# Antibody Fv substitutions against a TusA family sulfurtransferase

The target is a sulfurtransferase TusA family protein from the Asgard group.

Target sequence: MSETPVKKLDCRGDQCPLPILKTKKEIQTIKIGEILEVWSTDPGSKEDFPRWAERTGNQLLKVEEKNGYWVYLIKRLK

Starting Fv, numbered sequentially along each chain: VH: DVQLVESGGGLVQPGGSRKLSCSASGFALSDSSNHWVRQAPEKGLEWVAYINKDGSYIYYADTVKGRFTISRDDPKNTLFLQMTSLRSEDTAMYYCVRTNSSMKSPYSYFWGQGTTLTVSS VL: DIVMTQATSSVPVTPGESVSISCRSSKSLFDIFFPPQIYWFLQRPGQSPQLLIYRTSNRASGVPDRFSGSGSGTAFTLTISRLEAEDVGVYYCMQTGVIPGTFGAGTKLELK

All structures and outcomes here are computed predictions, and none has been confirmed by experiment.

## Step 1: heavy S102T and Y109R

Do heavy S102T and Y109R leave predicted binding intact?

Prediction: Yes, essentially untouched. In CDR-H3, threonine's extra methyl group rests against target T41, which serine only grazes, and heavy S101 gains a hydrogen bond to target D42. Arginine loses the tyrosine's hydrogen bond to target Q15. These changes may cancel, and the starting design remains the baseline.

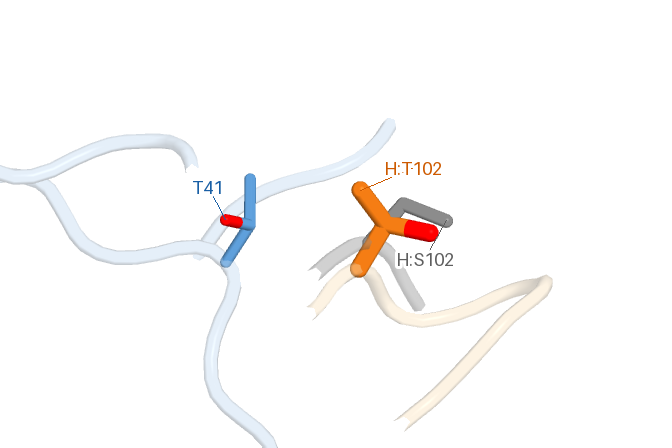
Heavy S102T beside target T41, with the old side chain gray, the new one orange and target residues blue. Throughout, dashed lines are the polar contacts of just the one model drawn; the text goes by what most predictions agree on, which may be fewer bonds.

## Step 2: heavy N100T

True or false: relative to the baseline, heavy N100T is expected to favor binding.

Prediction: False; binding is about the same. This CDR-H3 residue hydrogen-bonds to target Q15 through its backbone, which threonine does as well as asparagine. The baseline stands.

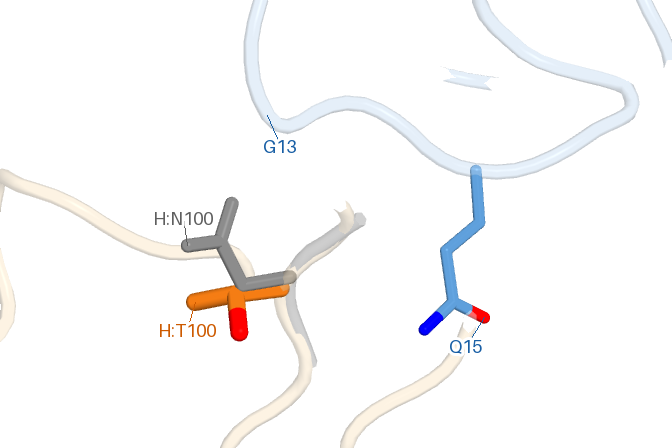
Heavy N100T with target G13 and Q15.

## Step 3: heavy Y59E

Does heavy Y59E preserve the modelled affinity?

Prediction: Yes, affinity is intact. The CDR-H2 tyrosine only brushes target L18, and glutamate finds no lasting partner. Elsewhere, hydrogen bonds to target D14 and K22 appear while other contacts fade, for no net benefit. The substitution is dropped.

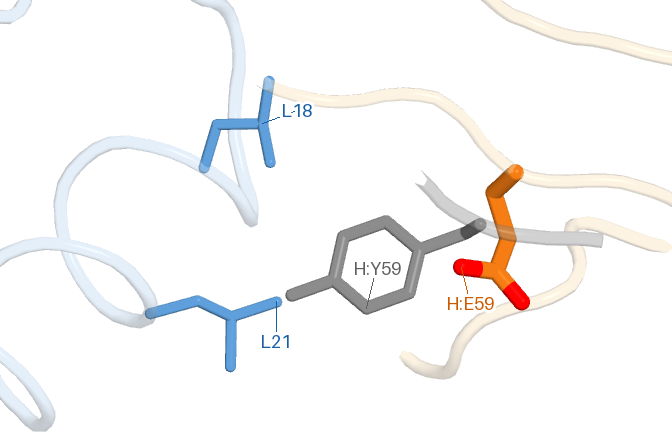
Heavy Y59E near target L18 and L21.

## Step 4: heavy T99S and light I32Y

Would heavy T99S and light I32Y be worth keeping for predicted binding?

Prediction: Not especially; binding barely changes. The smaller serine in CDR-H3 gains a hydrogen bond to target Q15. In CDR-L1, tyrosine gives up isoleucine's packing against target W52 and its backbone hydrogen bond to target R51. One effect may mask the other, and neither substitution is kept.

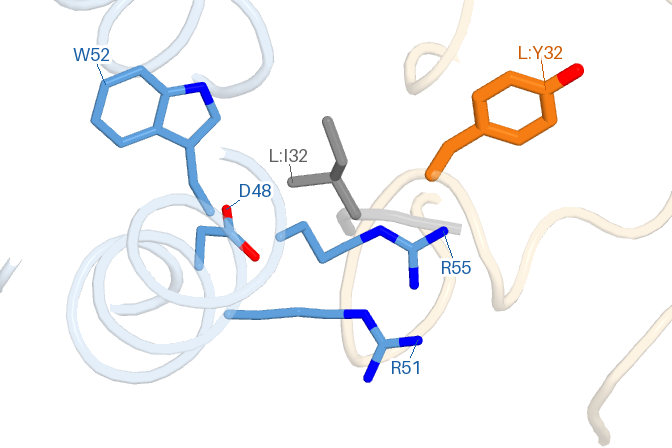
Light I32Y with target D48, R51, W52 and R55.

## Step 5: light R55Y

Is light R55Y likely to harm binding?

Prediction: Yes, likely harmful. The CDR-L2 arginine lies against target G44 and forms salt bridges with E47 and D48 on the same helix. Tyrosine offers a hydrogen bond to target D42 instead, apparently a poor trade for a positive charge facing an acidic patch. The baseline keeps arginine.

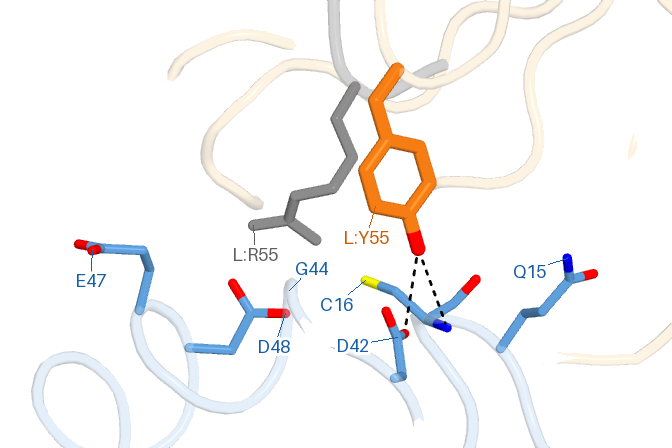
Light R55Y among target Q15, C16, D42, G44, E47 and D48.

## Step 6: heavy P106M and Y107T

Is binding predicted to survive heavy P106M and Y107T intact?

Prediction: No, the pair impairs it. In CDR-H3, both original rings pack against target P43, and the tyrosine also lies against target Q15 and hydrogen-bonds to D42. Methionine makes no stable contact, and the short threonine scarcely reaches target Q15. Losing this close fit probably explains the decline, though the blame cannot be divided. Both are discarded.

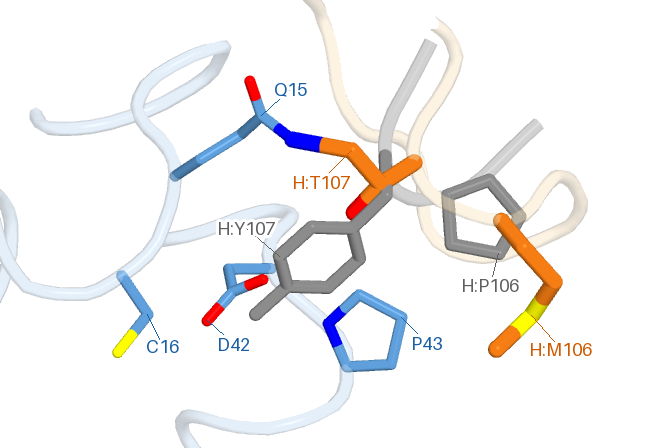
Heavy P106M and Y107T with target Q15, C16, D42 and P43.

## Step 7: light R55Q

True or false: light R55Q should improve modelled binding over the baseline.

Prediction: False; it disfavors binding. Glutamine is polar but shorter and uncharged. It only skims target D42 and G44, and the salt bridges to target E47 and D48 disappear, suggesting that polarity cannot stand in for charge here. The baseline is unchanged.

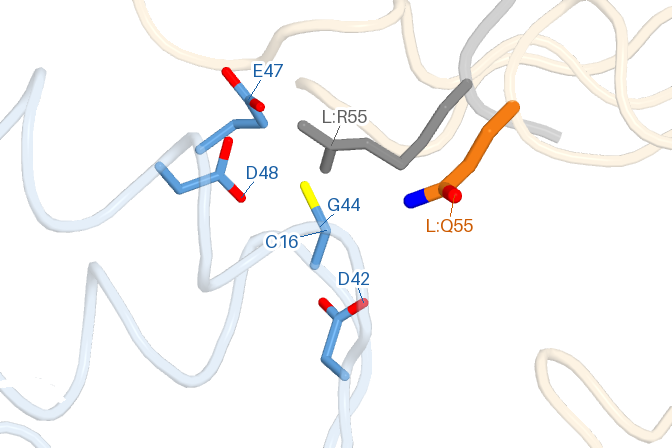
Light R55Q with target C16, D42, G44, E47 and D48.

## Step 8: light I99V

Does light I99V maintain the predicted affinity?

Prediction: Yes, affinity holds. Isoleucine in CDR-L3 packs against the hydrophobic target residues P17 and L21. Valine, one carbon smaller, makes only glancing contact, so a snug fit here seems dispensable. With nothing gained, isoleucine stays.

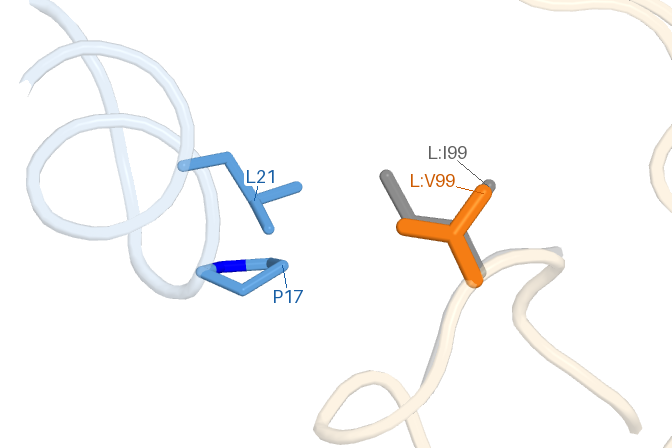
Light I99V beside target P17 and L21.

## Step 9: heavy S56R

If heavy S56R were adopted, would it be expected to help binding?

Prediction: Yes, binding improves with it. Serine in CDR-H2 hardly meets target K22, whereas the long, positive arginine reaches target E26 and forms a salt bridge. That pairing seems to outweigh two lost contacts, light D31 with target R55 and light I32 with target W52. Heavy S56R enters the baseline.

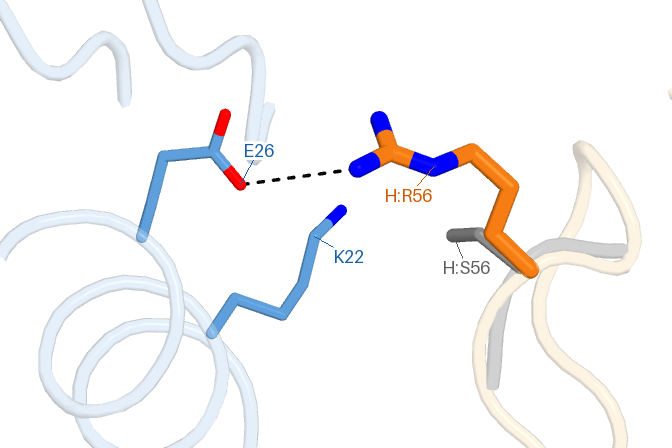
Heavy S56R with target K22 and E26.

## Step 10: heavy T99L

Is heavy T99L likely to weaken binding?

Prediction: Yes, it likely does. Leucine packs against target Q15 and makes a backbone hydrogen bond to it, where threonine has little contact. However, heavy N100 and S101 lose their backbone hydrogen bonds to target Q15 and G13. The bulkier side chain may push CDR-H3 out of position, and it is not kept.

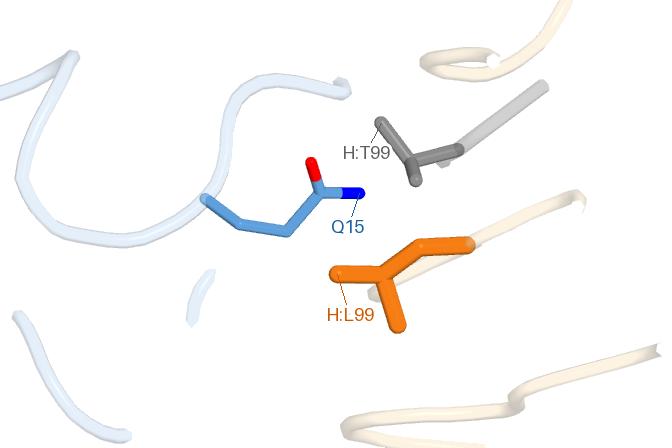
Heavy T99L against target Q15.

## Step 11: heavy K53I and light R55G

Do heavy K53I and light R55G leave modelled binding unharmed?

Prediction: No, they impair it. In CDR-H2, isoleucine packs against target R12 in place of lysine's hydrogen bond to that residue's backbone. Glycine, lacking a side chain, forfeits the salt bridges to target E47 and D48. Steps 5 and 7 make glycine the likelier cause, but heavy K53I is not tested alone. Neither is carried forward.

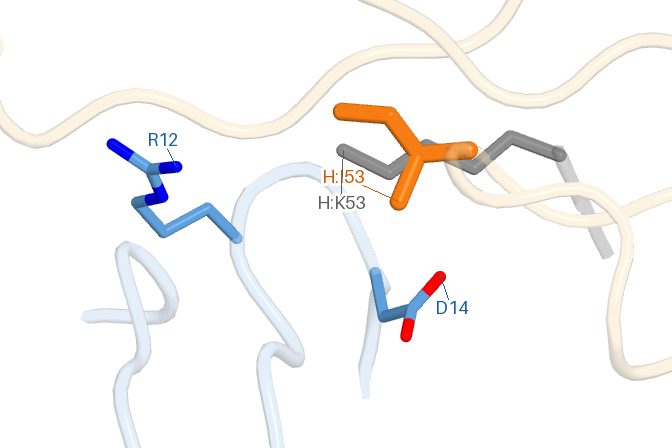
Heavy K53I near target R12 and D14.

## Step 12: light R55Q

True or false: on the baseline that now carries heavy S56R, light R55Q is predicted to favor binding.

Prediction: False; it strongly disfavors binding. The Fv no longer has a reliable placement on the target, so its contacts cannot be interpreted. The heavy-chain arginine apparently cannot replace the light-chain arginine's hold on target E47 and D48. The baseline stands.

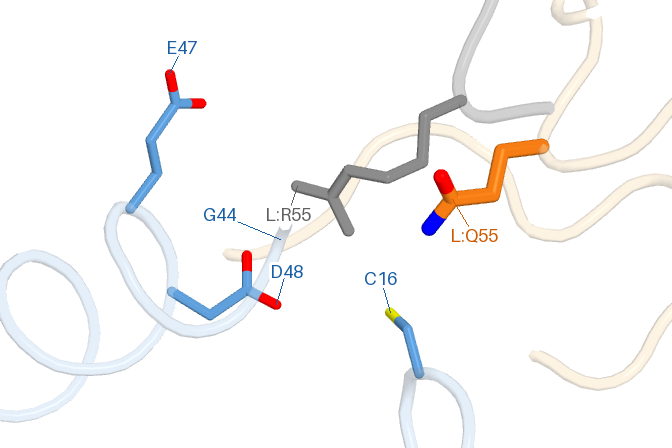
Light R55Q with target C16, G44, E47 and D48.

## Step 13: heavy T99V and light R55E

Does the expected affinity hold up with heavy T99V and light R55E?

Prediction: No, affinity drops sharply, and the binding arrangement is again uncertain. Glutamate would bring a negative charge toward target E47 and D48, making repulsion a plausible cause. Valine removes threonine's hydroxyl near target Q15, with an effect that cannot be separated out. Both are discarded.

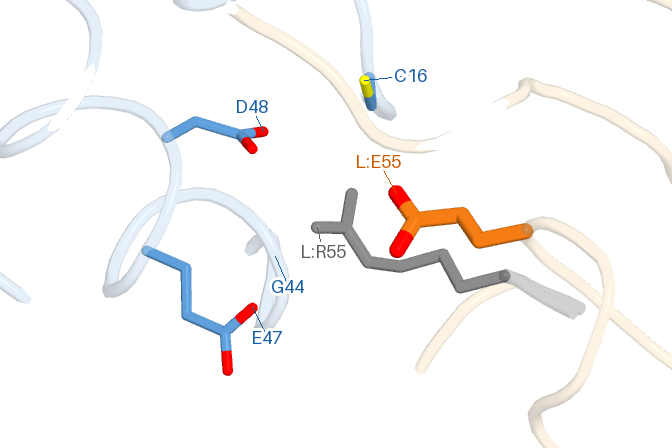
Light R55E with target C16, G44, E47 and D48.

## Step 14: heavy N52D and S102D

Would heavy N52D and S102D be worth adopting for predicted binding?

Prediction: Yes, binding improves. In CDR-H2, asparagine only brushes target L18 and K22, while the similarly sized but negative aspartate packs against K22 and forms a salt bridge with it. Heavy D102, like serine, merely grazes target T41. Light R55 loses its contacts with target G44 and E47.

The new salt bridge is the most evident explanation for the gain, but neither substitution is tested alone. Both join the baseline.

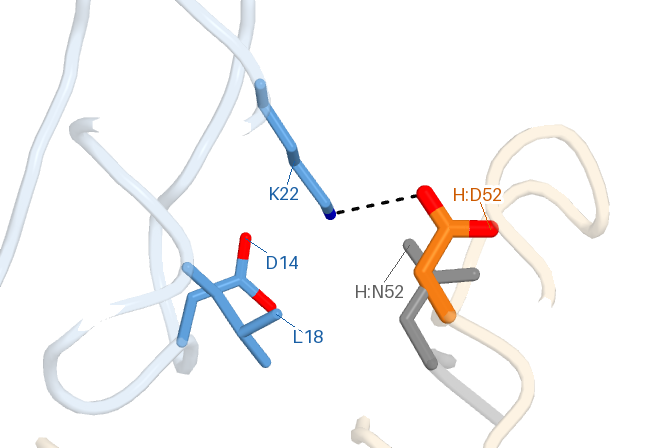
Heavy N52D with target D14, L18 and K22.

## Step 15: heavy S33G and light Y39F

Are heavy S33G and light Y39F likely to hurt binding?

Prediction: No, likely neutral. Each removes a hydroxyl, costing CDR-H1 a hydrogen bond to target D14 and CDR-L1 a faint contact with target Q15. Heavy K53 switches its salt bridge from target D10 to D14, which may compensate. The baseline does not change.

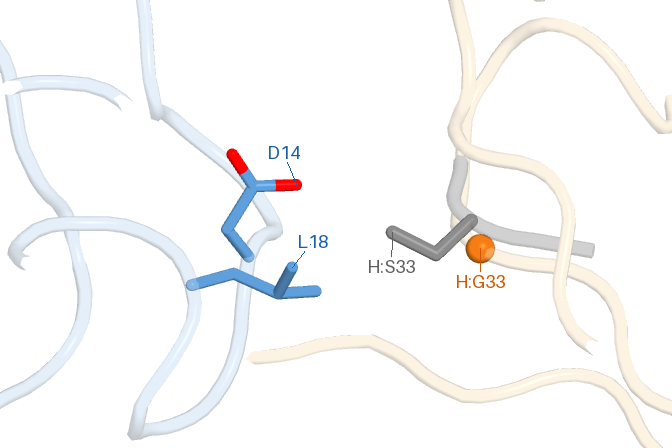
Heavy S33G near target D14 and L18.

## Step 16: heavy M103P

Does heavy M103P leave computed binding intact?

Prediction: Yes, virtually unchanged. Methionine in CDR-H3 spreads over target E65, G68, Y69 and W70, while the compact proline touches only G68. New contacts from heavy Y50 to target D14 and heavy Y59 to target L18 may offset the loss, or this broad packing may matter little. Methionine is retained.

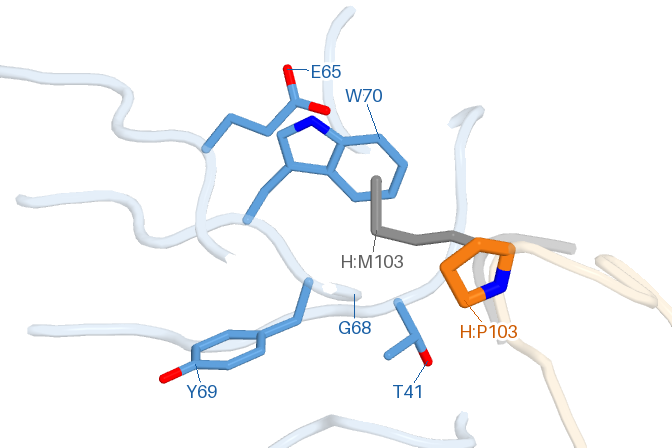
Heavy M103P with target T41, E65, G68, Y69 and W70.

## Step 17: heavy S101P

True or false: compared with the baseline, heavy S101P is expected to strengthen binding.

Prediction: True. Serine in CDR-H3 hydrogen-bonds to target G13 and T41. Proline, with no hydroxyl or backbone NH, gives up those bonds and packs against target R12. Heavy N100 and S108 also lose backbone bonds to target Q15, while heavy Y50 gains hydrogen bonds to target D14 and K22.

The contacts alone do not settle why this helps; proline may stiffen the loop in a shape that seats the Fv better. It becomes part of the baseline.

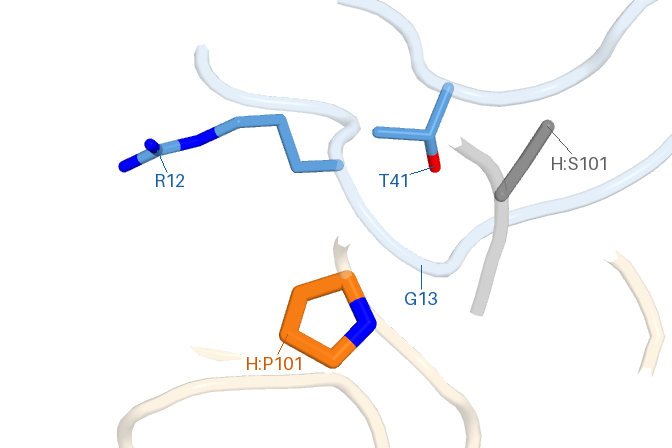
Heavy S101P with target R12, G13 and T41, the old binder overlaid on the new pose.

## Step 18: heavy D54E

Is predicted affinity preserved with heavy D54E?

Prediction: Yes, it is about the same. Aspartate in CDR-H2 sits at the fringe of the interface, near target D10. Glutamate extends the same charge by one carbon and only brushes target L9 and D10. The baseline keeps aspartate.

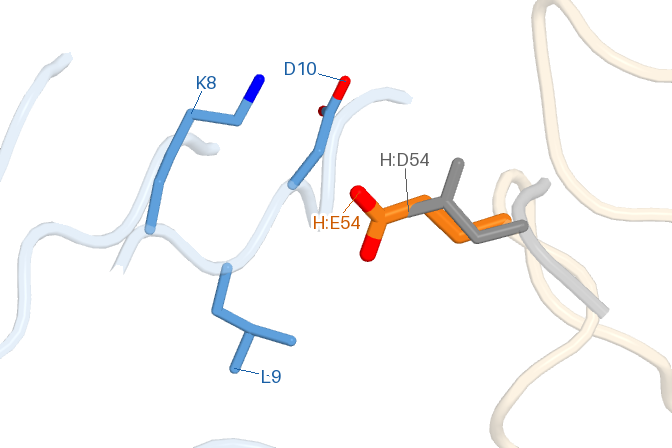
Heavy D54E near target K8, L9 and D10.

## The final design

The best design carries heavy N52D, S56R, S101P and S102D, with the light chain unchanged. It is predicted to bind far better than the starting Fv, with a confidently modelled interface.

Final sequence: VH: DVQLVESGGGLVQPGGSRKLSCSASGFALSDSSNHWVRQAPEKGLEWVAYIDKDGRYIYYADTVKGRFTISRDDPKNTLFLQMTSLRSEDTAMYYCVRTNPDMKSPYSYFWGQGTTLTVSS VL: DIVMTQATSSVPVTPGESVSISCRSSKSLFDIFFPPQIYWFLQRPGQSPQLLIYRTSNRASGVPDRFSGSGSGTAFTLTISRLEAEDVGVYYCMQTGVIPGTFGAGTKLELK

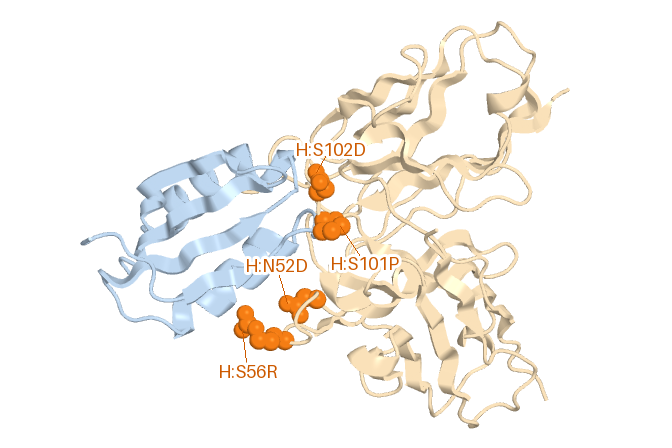
The final complex, with the target pale blue, the binder pale orange and side chains that differ from the start as orange spheres.

## What the predictions favor against this target

The clearest preference is for arginine at light 55, facing target E47 and D48; both salt bridges are present in the final model. Every design that replaces it fares worse. On another target helix, the predictions favor complementary charges from CDR-H2: arginine at heavy 56 for target E26 and, with the caveat of a paired substitution, aspartate at heavy 52 for target K22.

In CDR-H3, they favor proline at heavy 101 beside target R12, a small residue at heavy 99, and the rings of heavy P106 and Y107 against target P43. Light F33 supplies aromatic packing against target C16, P17 and I20, though its importance is untested. Heavy 54, 59, 100 and 103 and light 99 each tolerate the substitution tried.

The models argue against a neutral or acidic residue at light 55, leucine's bulk at heavy 99, and replacing heavy P106 and Y107 together. A new contact is not enough on its own: heavy T99L gains contacts with the target yet lowers predicted binding, while heavy S101P gives up its hydrogen bonds and improves it.